Nanobody substitutions against a DUF5666 domain

The target is a DUF5666 domain-containing protein from Cyanophyceae, possibly a single domain of it: MIEVTGTIDKQDVGVGTWVIKATDGTVYELRQLPNDLKQKGLKAVVTGTVLEDAMSIAMVGPILSVTKAATL

The starting binder is a nanobody, numbered sequentially along its chain: QVQLVETGGGSVQAGDSLTLSCAASERLSSLSRIGWYRQVPGKEREPVAALSIRRDTPNYADSVEGRFTISRDNAKNTMYLRMSSLKPEDTAVYYCAALERYYERPSQVYWGQGTQVTVSS

The two are predicted to dock like this:
């Protein structure tokens, strides 16, 4: 379980992929991001679990399954 | 740091086959995913293929499925993209990519410098 602070974005990779660009520079591909946070440029804090075994054709970064999220 | 070096690009004719190689500076077992992207000048990079290291499960873009095969050789720390039945629309610069396993923080995506593939009709 990790907490990530950053900026929400949508990457045009495959069918479009929601990410969080963390303040430390890491980009996370997001799974189960709440719909009200699906907004490019939104500052947010997300909490979740890194899915090491999940498959994605996108080479954006580690995949984070969101369990809790809030806007800043 | 993971360094990636692509080789095997070149010019071929439609219908030919070509295999790209990507040598990694780290053991492949220390990576989460490996993959290939391509870029046509003036367009965005697009994903071509990816391979989960732990699951050994490939994934392909619709445009190349059935024609391209991603694979690896752990002993040589090298990944491959075997491209068959090549078409002129496969002409692009091909980049290999690797994602470190998250538990070895920080987790980042590393890219090669790219290799040109040109397919003539």
């Amino acid at each position: 379980m990790i907490e990530v602070t950053g900026t929400i974005d949508k990457q045009d990779v495959g069918v479009g992929t929601w990410v969080i660009k963390a303040t430390d520079g890491t980009v996370y591909e997001l799974r189960q991001l709440p719909n009200d946070l699906k907004q490019k440029g939104l500052k947010a804090v997300v909490t979740g679990t890194v899915l090491e075994d999940a498959m994605s054709i996108a080479m954006v970064g580690p995949i984070l399954s969101v369990t809790k999220a809030a806007t800043l | 740091q993971v360094q990636l070096v692509e080789t095997g690009g070149g010019s071929v004719q439609a219908g030919d086959s070509l295999t790209l190689s990507c040598a990694a500076s780290e053991r492949l077992s220390s990576l989460s995913r490996i993959g290939w992207y391509r870029q046509v000048p003036g367009k965005e990079r697009e994903p071509v293929a990816a391979l989960s290291i732990r699951r050994d499960t490939p994934n392909y873009a619709d445009s190349v499925e059935g024609r391209f095969t991603i694979s690896r050789d752990n002993a040589k720390n090298t990944m491959y993209l075997r491209m068959s039945s090549l078409k002129p629309e496969d002409t692009a610069v091909y980049y290999c990519a690797a994602l470190e396993r998250y538990y070895e923080r920080p987790s980042q995506v590393y890219w090669g410098q790219g290799t040109q593939v040109t397919v003539s009709s």

All structures and binding outcomes here are computed by a model, and none has been measured.

If Ser52Tyr + Asn59Ser were made in the binder's CDR2, would predicted binding suffer?

Result: Yes, it would, and the model cannot place the variant with confidence. Beforehand, the binder's Ser52 grazes the target's Met55 and its Asn59 rests against that methionine. Tyrosine may be too bulky here, or serine too short to replace asparagine. The starting design remains the template, the best design so far, on which each step builds.

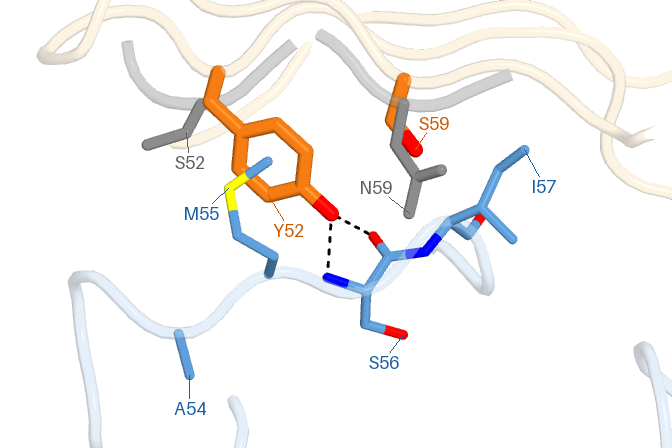
Ser52Tyr + Asn59Ser beside target Ala54, Met55, Ser56 and Ile57, with old side chains in gray, new ones in orange and target residues in blue. Dashes in these pictures mark polar contacts in a single prediction; the text goes by what most predictions agree on, which may be fewer bonds.

Is predicted binding better after Ser52Thr + Thr57Arg + Tyr102Phe, or not?

Result: Better, yes, and this becomes the template. Binder positions 52 and 57 go from brushing the target's Met55 to packing against it, plausibly through threonine's extra methyl and arginine's long stem. In CDR3, Phe102 gives up tyrosine's hydrogen bond to target Tyr28 but keeps its packing against Tyr28, Val50 and Pro62 and its backbone hydrogen bond to Glu52. The binder's Arg33 gains contact with target Ile63 and loses a hydrogen bond to Ser56.

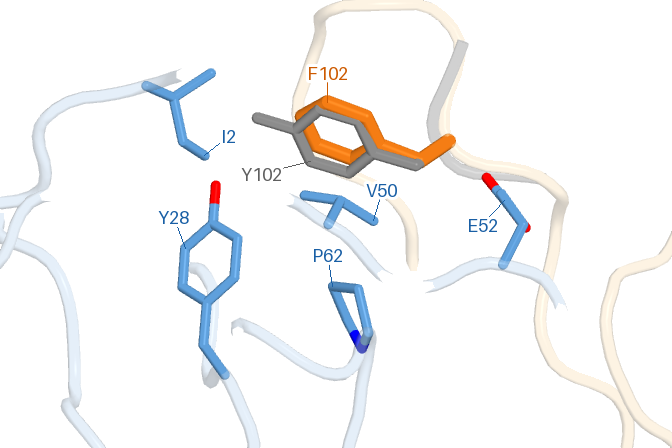
Tyr102Phe with target Ile2, Tyr28, Val50, Glu52 and Pro62.

Does Pro58Ala + Tyr103Ser + Ser107Gly + Gln108Lys do anything to predicted binding at all?

Result: Yes, it strengthens it, and all four are kept. The contacts do not explain why. Binder position 58 still only skims target Met55, position 107 goes from brushing Thr26 and Pro62 to brushing Pro62 alone, and positions 103 and 108 have no lasting contact before or after.

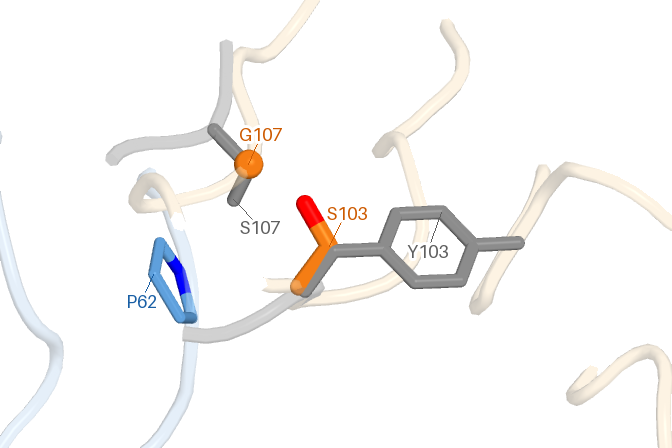
Ser107Gly + Tyr103Ser with target Pro62.

If Ala50Arg + Arg54Asn + Phe102Trp + Gly107Tyr were made, would predicted binding suffer?

Result: Yes, badly, with no reliable pose, so the template stands. In the template, Arg54 forms a salt bridge with target Asp53, which neutral asparagine cannot do. The other substitutions add bulk where the binder's Ala50 approaches target Ser56 and Ile57, and where its Phe102 and Gly107 meet target Pro62. Lost charge or crowding could be responsible.

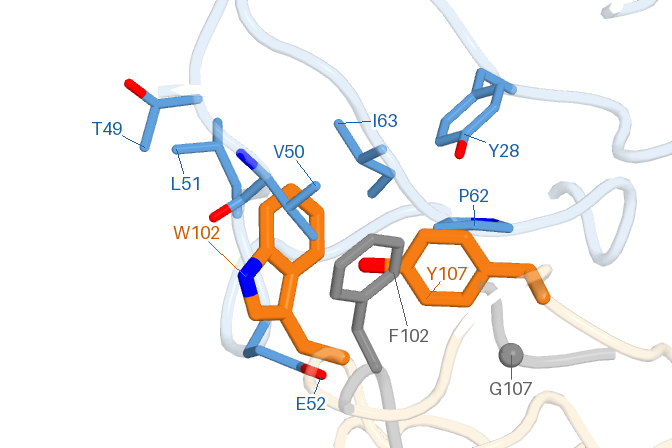
Phe102Trp + Gly107Tyr, laid onto the template's pose, with target Tyr28, Val50, Glu52 and Pro62.

Is predicted binding better after Leu99Ile + Arg101Lys + Phe102Val, or not?

Result: Not better; about the same, so none is kept. In CDR3, Ile99 adds target Met59 to leucine's contacts with Gly61 and Pro62, and Lys101 lies more firmly against target Glu52. The smaller Val102 loses target Tyr28 but retains Val50, Pro62 and the backbone bond to Glu52. Gains and losses may cancel.

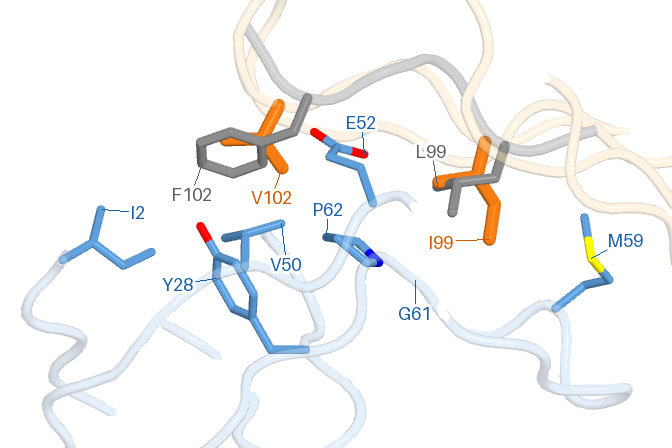
Phe102Val + Leu99Ile with target Tyr28, Val50, Met59, Gly61 and Pro62.

Does Arg33Thr + Arg54Asn + Gly107Ser do anything to predicted binding at all?

Result: Yes, it weakens it greatly, leaving no dependable pose, and the variant is dropped. The template's Arg33, in CDR1, hydrogen bonds to the backbone of target Ala58 and Gly61 and lies against Met59 and Ile63. Threonine lacks that reach, and the salt bridge from binder Arg54 is removed too. Serine at 107 was present in the starting design, so the lost arginines are the likelier cause.

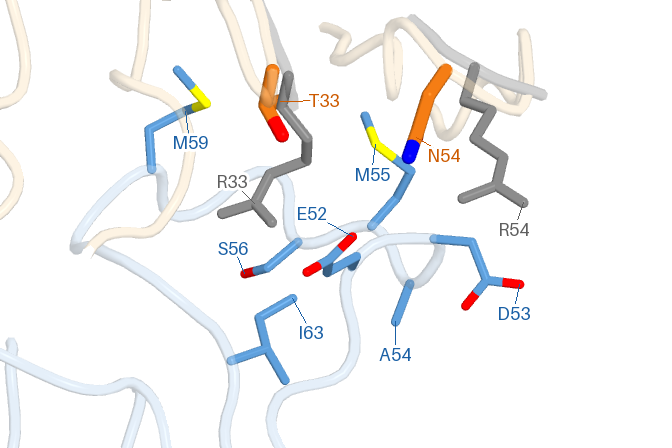
Arg33Thr + Arg54Asn with target Asp53, Ser56, Met59 and Ile63.

If Ser32Arg + Thr52Asp + Leu99Ile + Phe102Tyr were made, would predicted binding suffer?

Result: Yes, severely; the model settles on no convincing complex, and the template is unchanged. The binder has already accommodated Ile99 and Tyr102, which points toward the other two. Its small Ser32 hydrogen bonds to the backbone of target Glu52, where arginine may not fit, and its Thr52 lies against the target's oily Met55, a poor neighbour for charged aspartate.

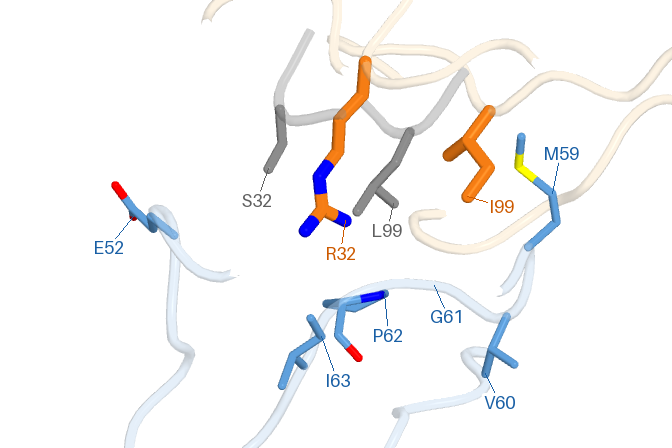
Leu99Ile + Ser32Arg with target Glu52, Met59, Gly61 and Pro62.

Is predicted binding better after Gly35Leu + Arg101Lys + Pro106Ala, or not?

Result: It is far worse, with no trustworthy pose, and nothing is kept. The binder's Gly35 sits just beside target Met59, so leucine may take up space that the methionine needs. Replacing Pro106, which rests on target Thr26, could also loosen CDR3. Lys101, near target Glu52, was tolerated earlier and is less suspect.

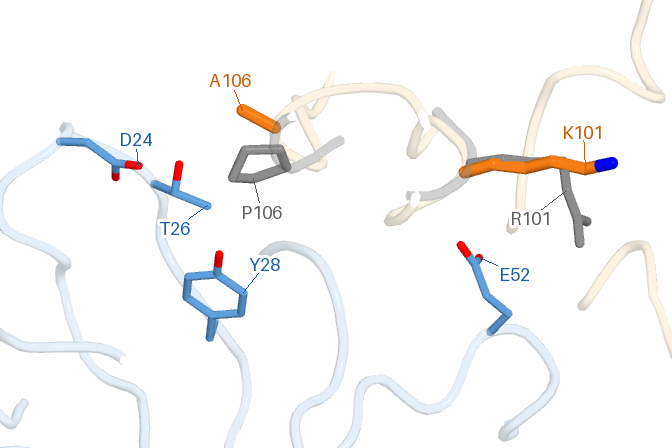
Pro106Ala + Arg101Lys, laid onto the template's pose, with target Asp24, Thr26, Tyr28 and Glu52.

Does Asp56Asn + Glu100Ala do anything to predicted binding at all?

Result: Yes, it strengthens it, giving a new template. Neither binder position touches the target consistently before or after, and binder Pro106 even loses its packing on target Thr26, so contacts offer no explanation. Shedding two negative charges might ease the approach to the target's acidic Glu52 and Asp53.

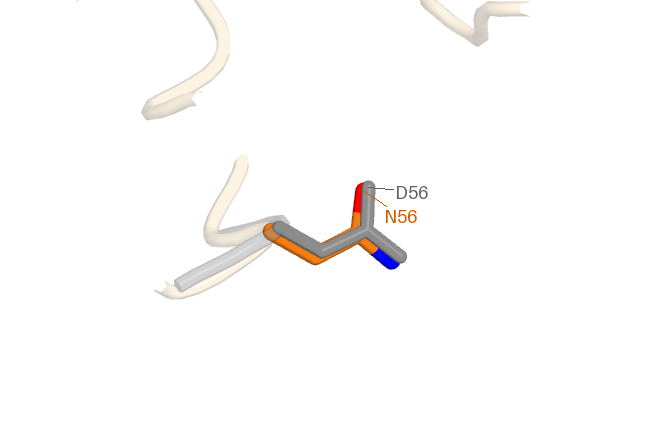
Asp56Asn, with no target residue near enough to draw.

If Leu31Phe + Leu99Ile were made, would predicted binding suffer?

Result: No, it would actually improve, and both join the template. Binder position 31 has no stable target contact with either side chain. At 99, leucine's packing on target Gly61 and Pro62 becomes isoleucine's on Met59 and Gly61. Branching nearer the backbone may help it meet the methionine, though an indirect effect of Phe31 is also possible.

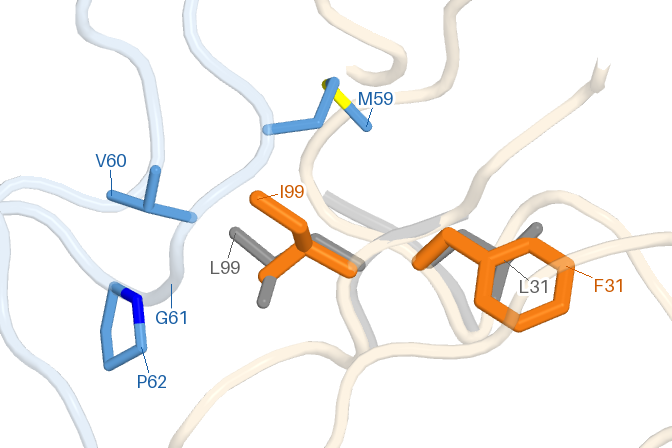
Leu99Ile + Leu31Phe with target Met59, Val60, Gly61 and Pro62.

Is predicted binding better after Ile99Leu + Phe102Pro, or not?

Result: No, it is much worse, and the template stays. Leu99 trades target Met59 back for Pro62. The template's Phe102 covers target Ile2, Tyr28, Val50 and Pro62, whereas proline reaches only Val50 and Glu52. Proline has no backbone NH to donate, and the backbone hydrogen bonds from binder positions 102 and 103 to target Glu52 both vanish. A new salt bridge from binder Arg101 to that glutamate apparently cannot compensate.

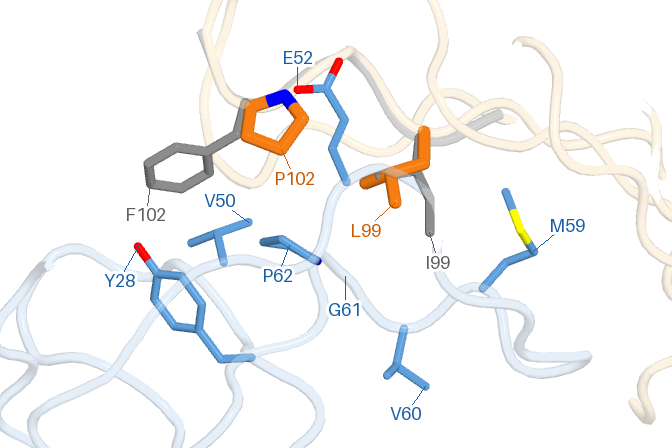
Phe102Pro + Ile99Leu with target Tyr28, Val50, Glu52, Met59 and Pro62.

Does Arg54Asn + Asn59Phe do anything to predicted binding at all?

Result: Yes, it weakens it sharply, and the pair is discarded. The binder's Phe59 lies against target Met55 and Ile57, just as asparagine does. Its Asn54 offers target Asp53 only a hydrogen bond in place of arginine's salt bridge and packing. This is the likelier loss, since every variant with Arg54Asn has fared badly, although it has never been made alone.

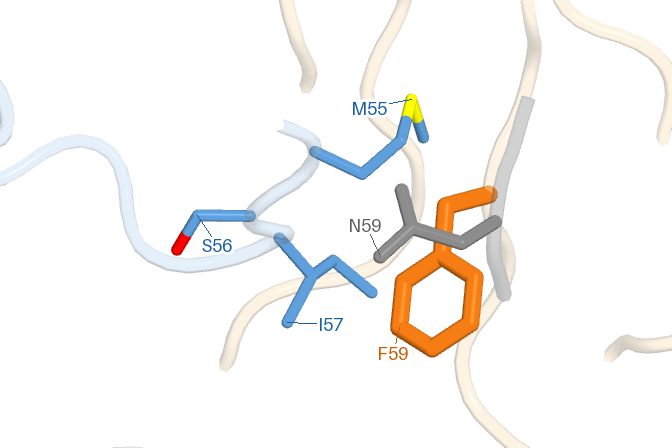
Asn59Phe with target Met55, Ser56 and Ile57.

If Arg33Met + Phe102Lys were made, would predicted binding suffer?

Result: Yes, heavily; no pose is credible, and the template holds. Methionine is long but cannot donate the hydrogen bonds that the template's Arg33 makes to the backbone of target Ser56, Ala58 and Gly61. Lysine brings charge to the largely nonpolar target patch under binder Phe102. Either could undo the interface.

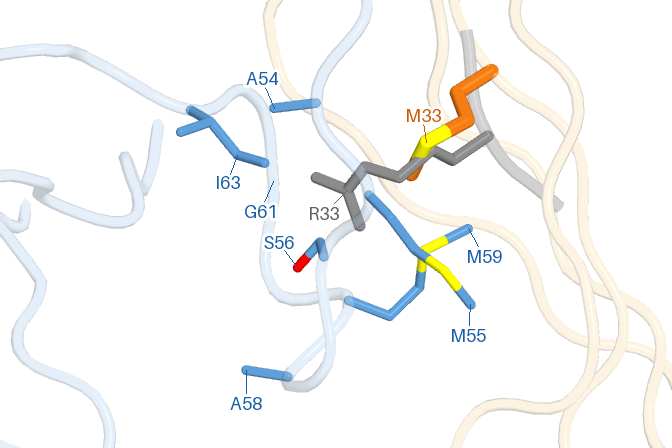
Arg33Met with target Ser56, Ala58, Met59, Gly61 and Ile63.

Is predicted binding better after Arg101Lys + Phe102Tyr + Ser103Phe, or not?

Result: Not better; essentially unchanged, so the template is retained. The binder's Tyr102 keeps all of phenylalanine's contacts and adds a hydrogen bond to target Tyr28. Meanwhile Lys101 and Phe103 only brush target Glu52, giving up Arg101's packing and Ser103's backbone bond. Either aromatic ring appears to suit position 102.

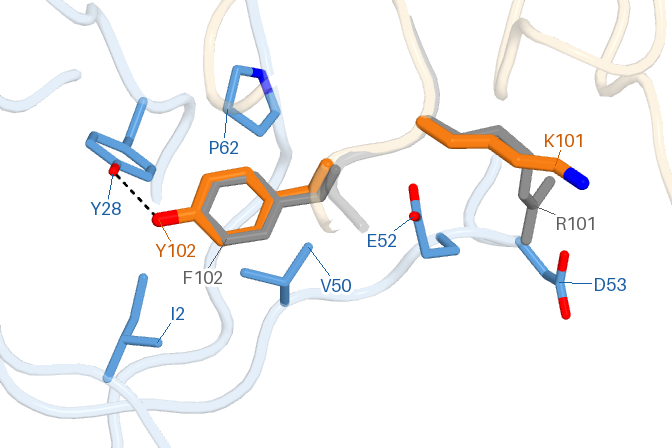
Phe102Tyr + Arg101Lys with target Ile2, Tyr28, Val50, Glu52 and Pro62.

Does Gly35Lys + Ala98Gly + Val109Thr do anything to predicted binding at all?

Result: Yes, it weakens it considerably, and none is kept. The binder's Lys35 skims the target loop from Ser56 to Val60 without gripping it, while positions 98 and 109 lose their light contact with target Met59. Binder Arg33 loses its hydrogen bonds to target Ser56 and Ala58 and its packing on Met59, which suggests that the lysine displaces this loop.

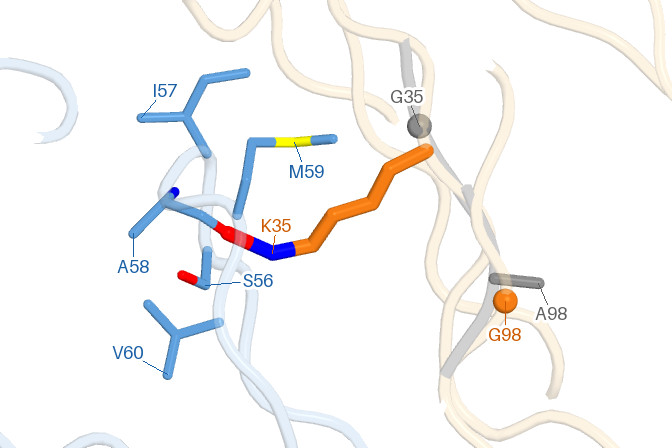
Gly35Lys + Ala98Gly with target Ser56 through Val60.

If Gly35Ile + Ser103Gln were made, would predicted binding suffer?

Result: Yes, greatly, and the template stays. The binder's Ile35 gains packing on target Val60, but its Arg33 and Ala97 both lose target Met59, and Arg33 loses its bond to Ala58. Gln103 gives up the backbone bond to target Glu52, a loss tolerated with Phe103. With leucine, lysine and isoleucine at 35 all in poor variants, lack of room there is the probable cause.

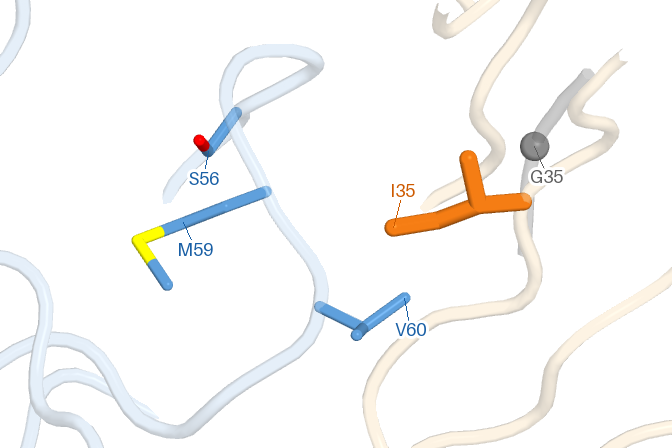
Gly35Ile with target Ser56, Met59 and Val60.

Is predicted binding better after Ser32Arg + Ala50Lys, or not?

Result: No, it is far worse, without a believable pose, and the variant is set aside. The template's Ser32 brushes target Glu52, and its Ala50 lies just beside target Ser56, Ile57 and Met59. Long, charged side chains may crowd both spots, consistent with the earlier variants carrying Ser32Arg or Ala50Arg.

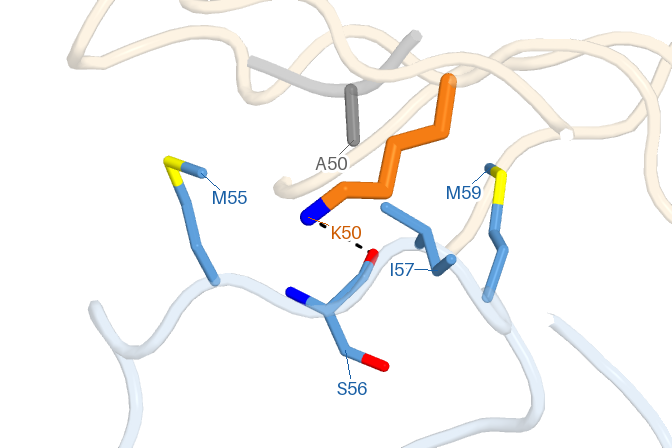
Ala50Lys with target Met55, Ser56, Ile57 and Met59.

The best design is the template completed by Leu31Phe + Leu99Ile, with a confidently modelled interface and far better predicted binding than the start: QVQLVETGGGSVQAGDSLTLSCAASERLSSFSRIGWYRQVPGKEREPVAALTIRRNRANYADSVEGRFTISRDNAKNTMYLRMSSLKPEDTAVYYCAAIARFSERPGKVYWGQGTQVTVSS

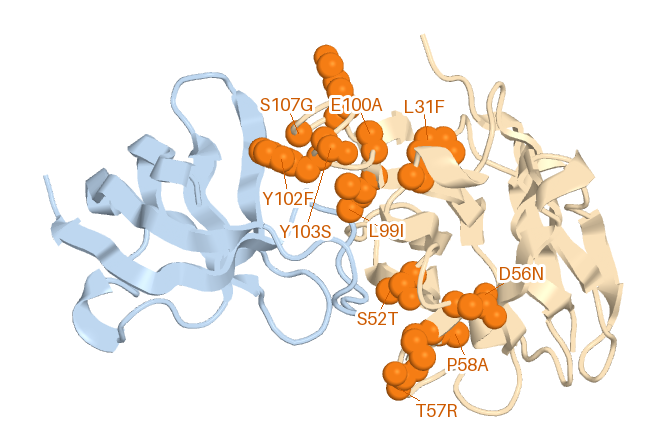
The final complex, with the target in pale blue, the binder in pale orange and side chains that differ from the start as orange spheres.

The predictions favor a binder that cradles the target's loop from Glu52 to Pro62, though no substitution was tested alone. Target Met59 is surrounded by the binder's Arg33, Tyr37, Ala97, Ile99 and Trp111, with Gly35 apparently leaving it room. Binder Arg33 supplies long-reaching hydrogen bonds to the loop's backbone, and Arg54 a positive charge for target Asp53. The binder's Thr52, Arg57 and Asn59 pack around target Met55, while its framework Pro47 meets target Val13 and Ile57.

At binder position 102, the predictions favor a nonpolar or aromatic side chain over target Tyr28, Val50 and Pro62, with a backbone free to hydrogen bond to Glu52. Phenylalanine and tyrosine serve, and valine is tolerated in combination. Neutral residues at binder positions 56 and 100 also appear helpful. The predictions argue against replacing Arg33 or Arg54, adding bulk at binder positions 32, 35 or 50, putting tyrosine or aspartate at 52, and putting proline or lysine at 102.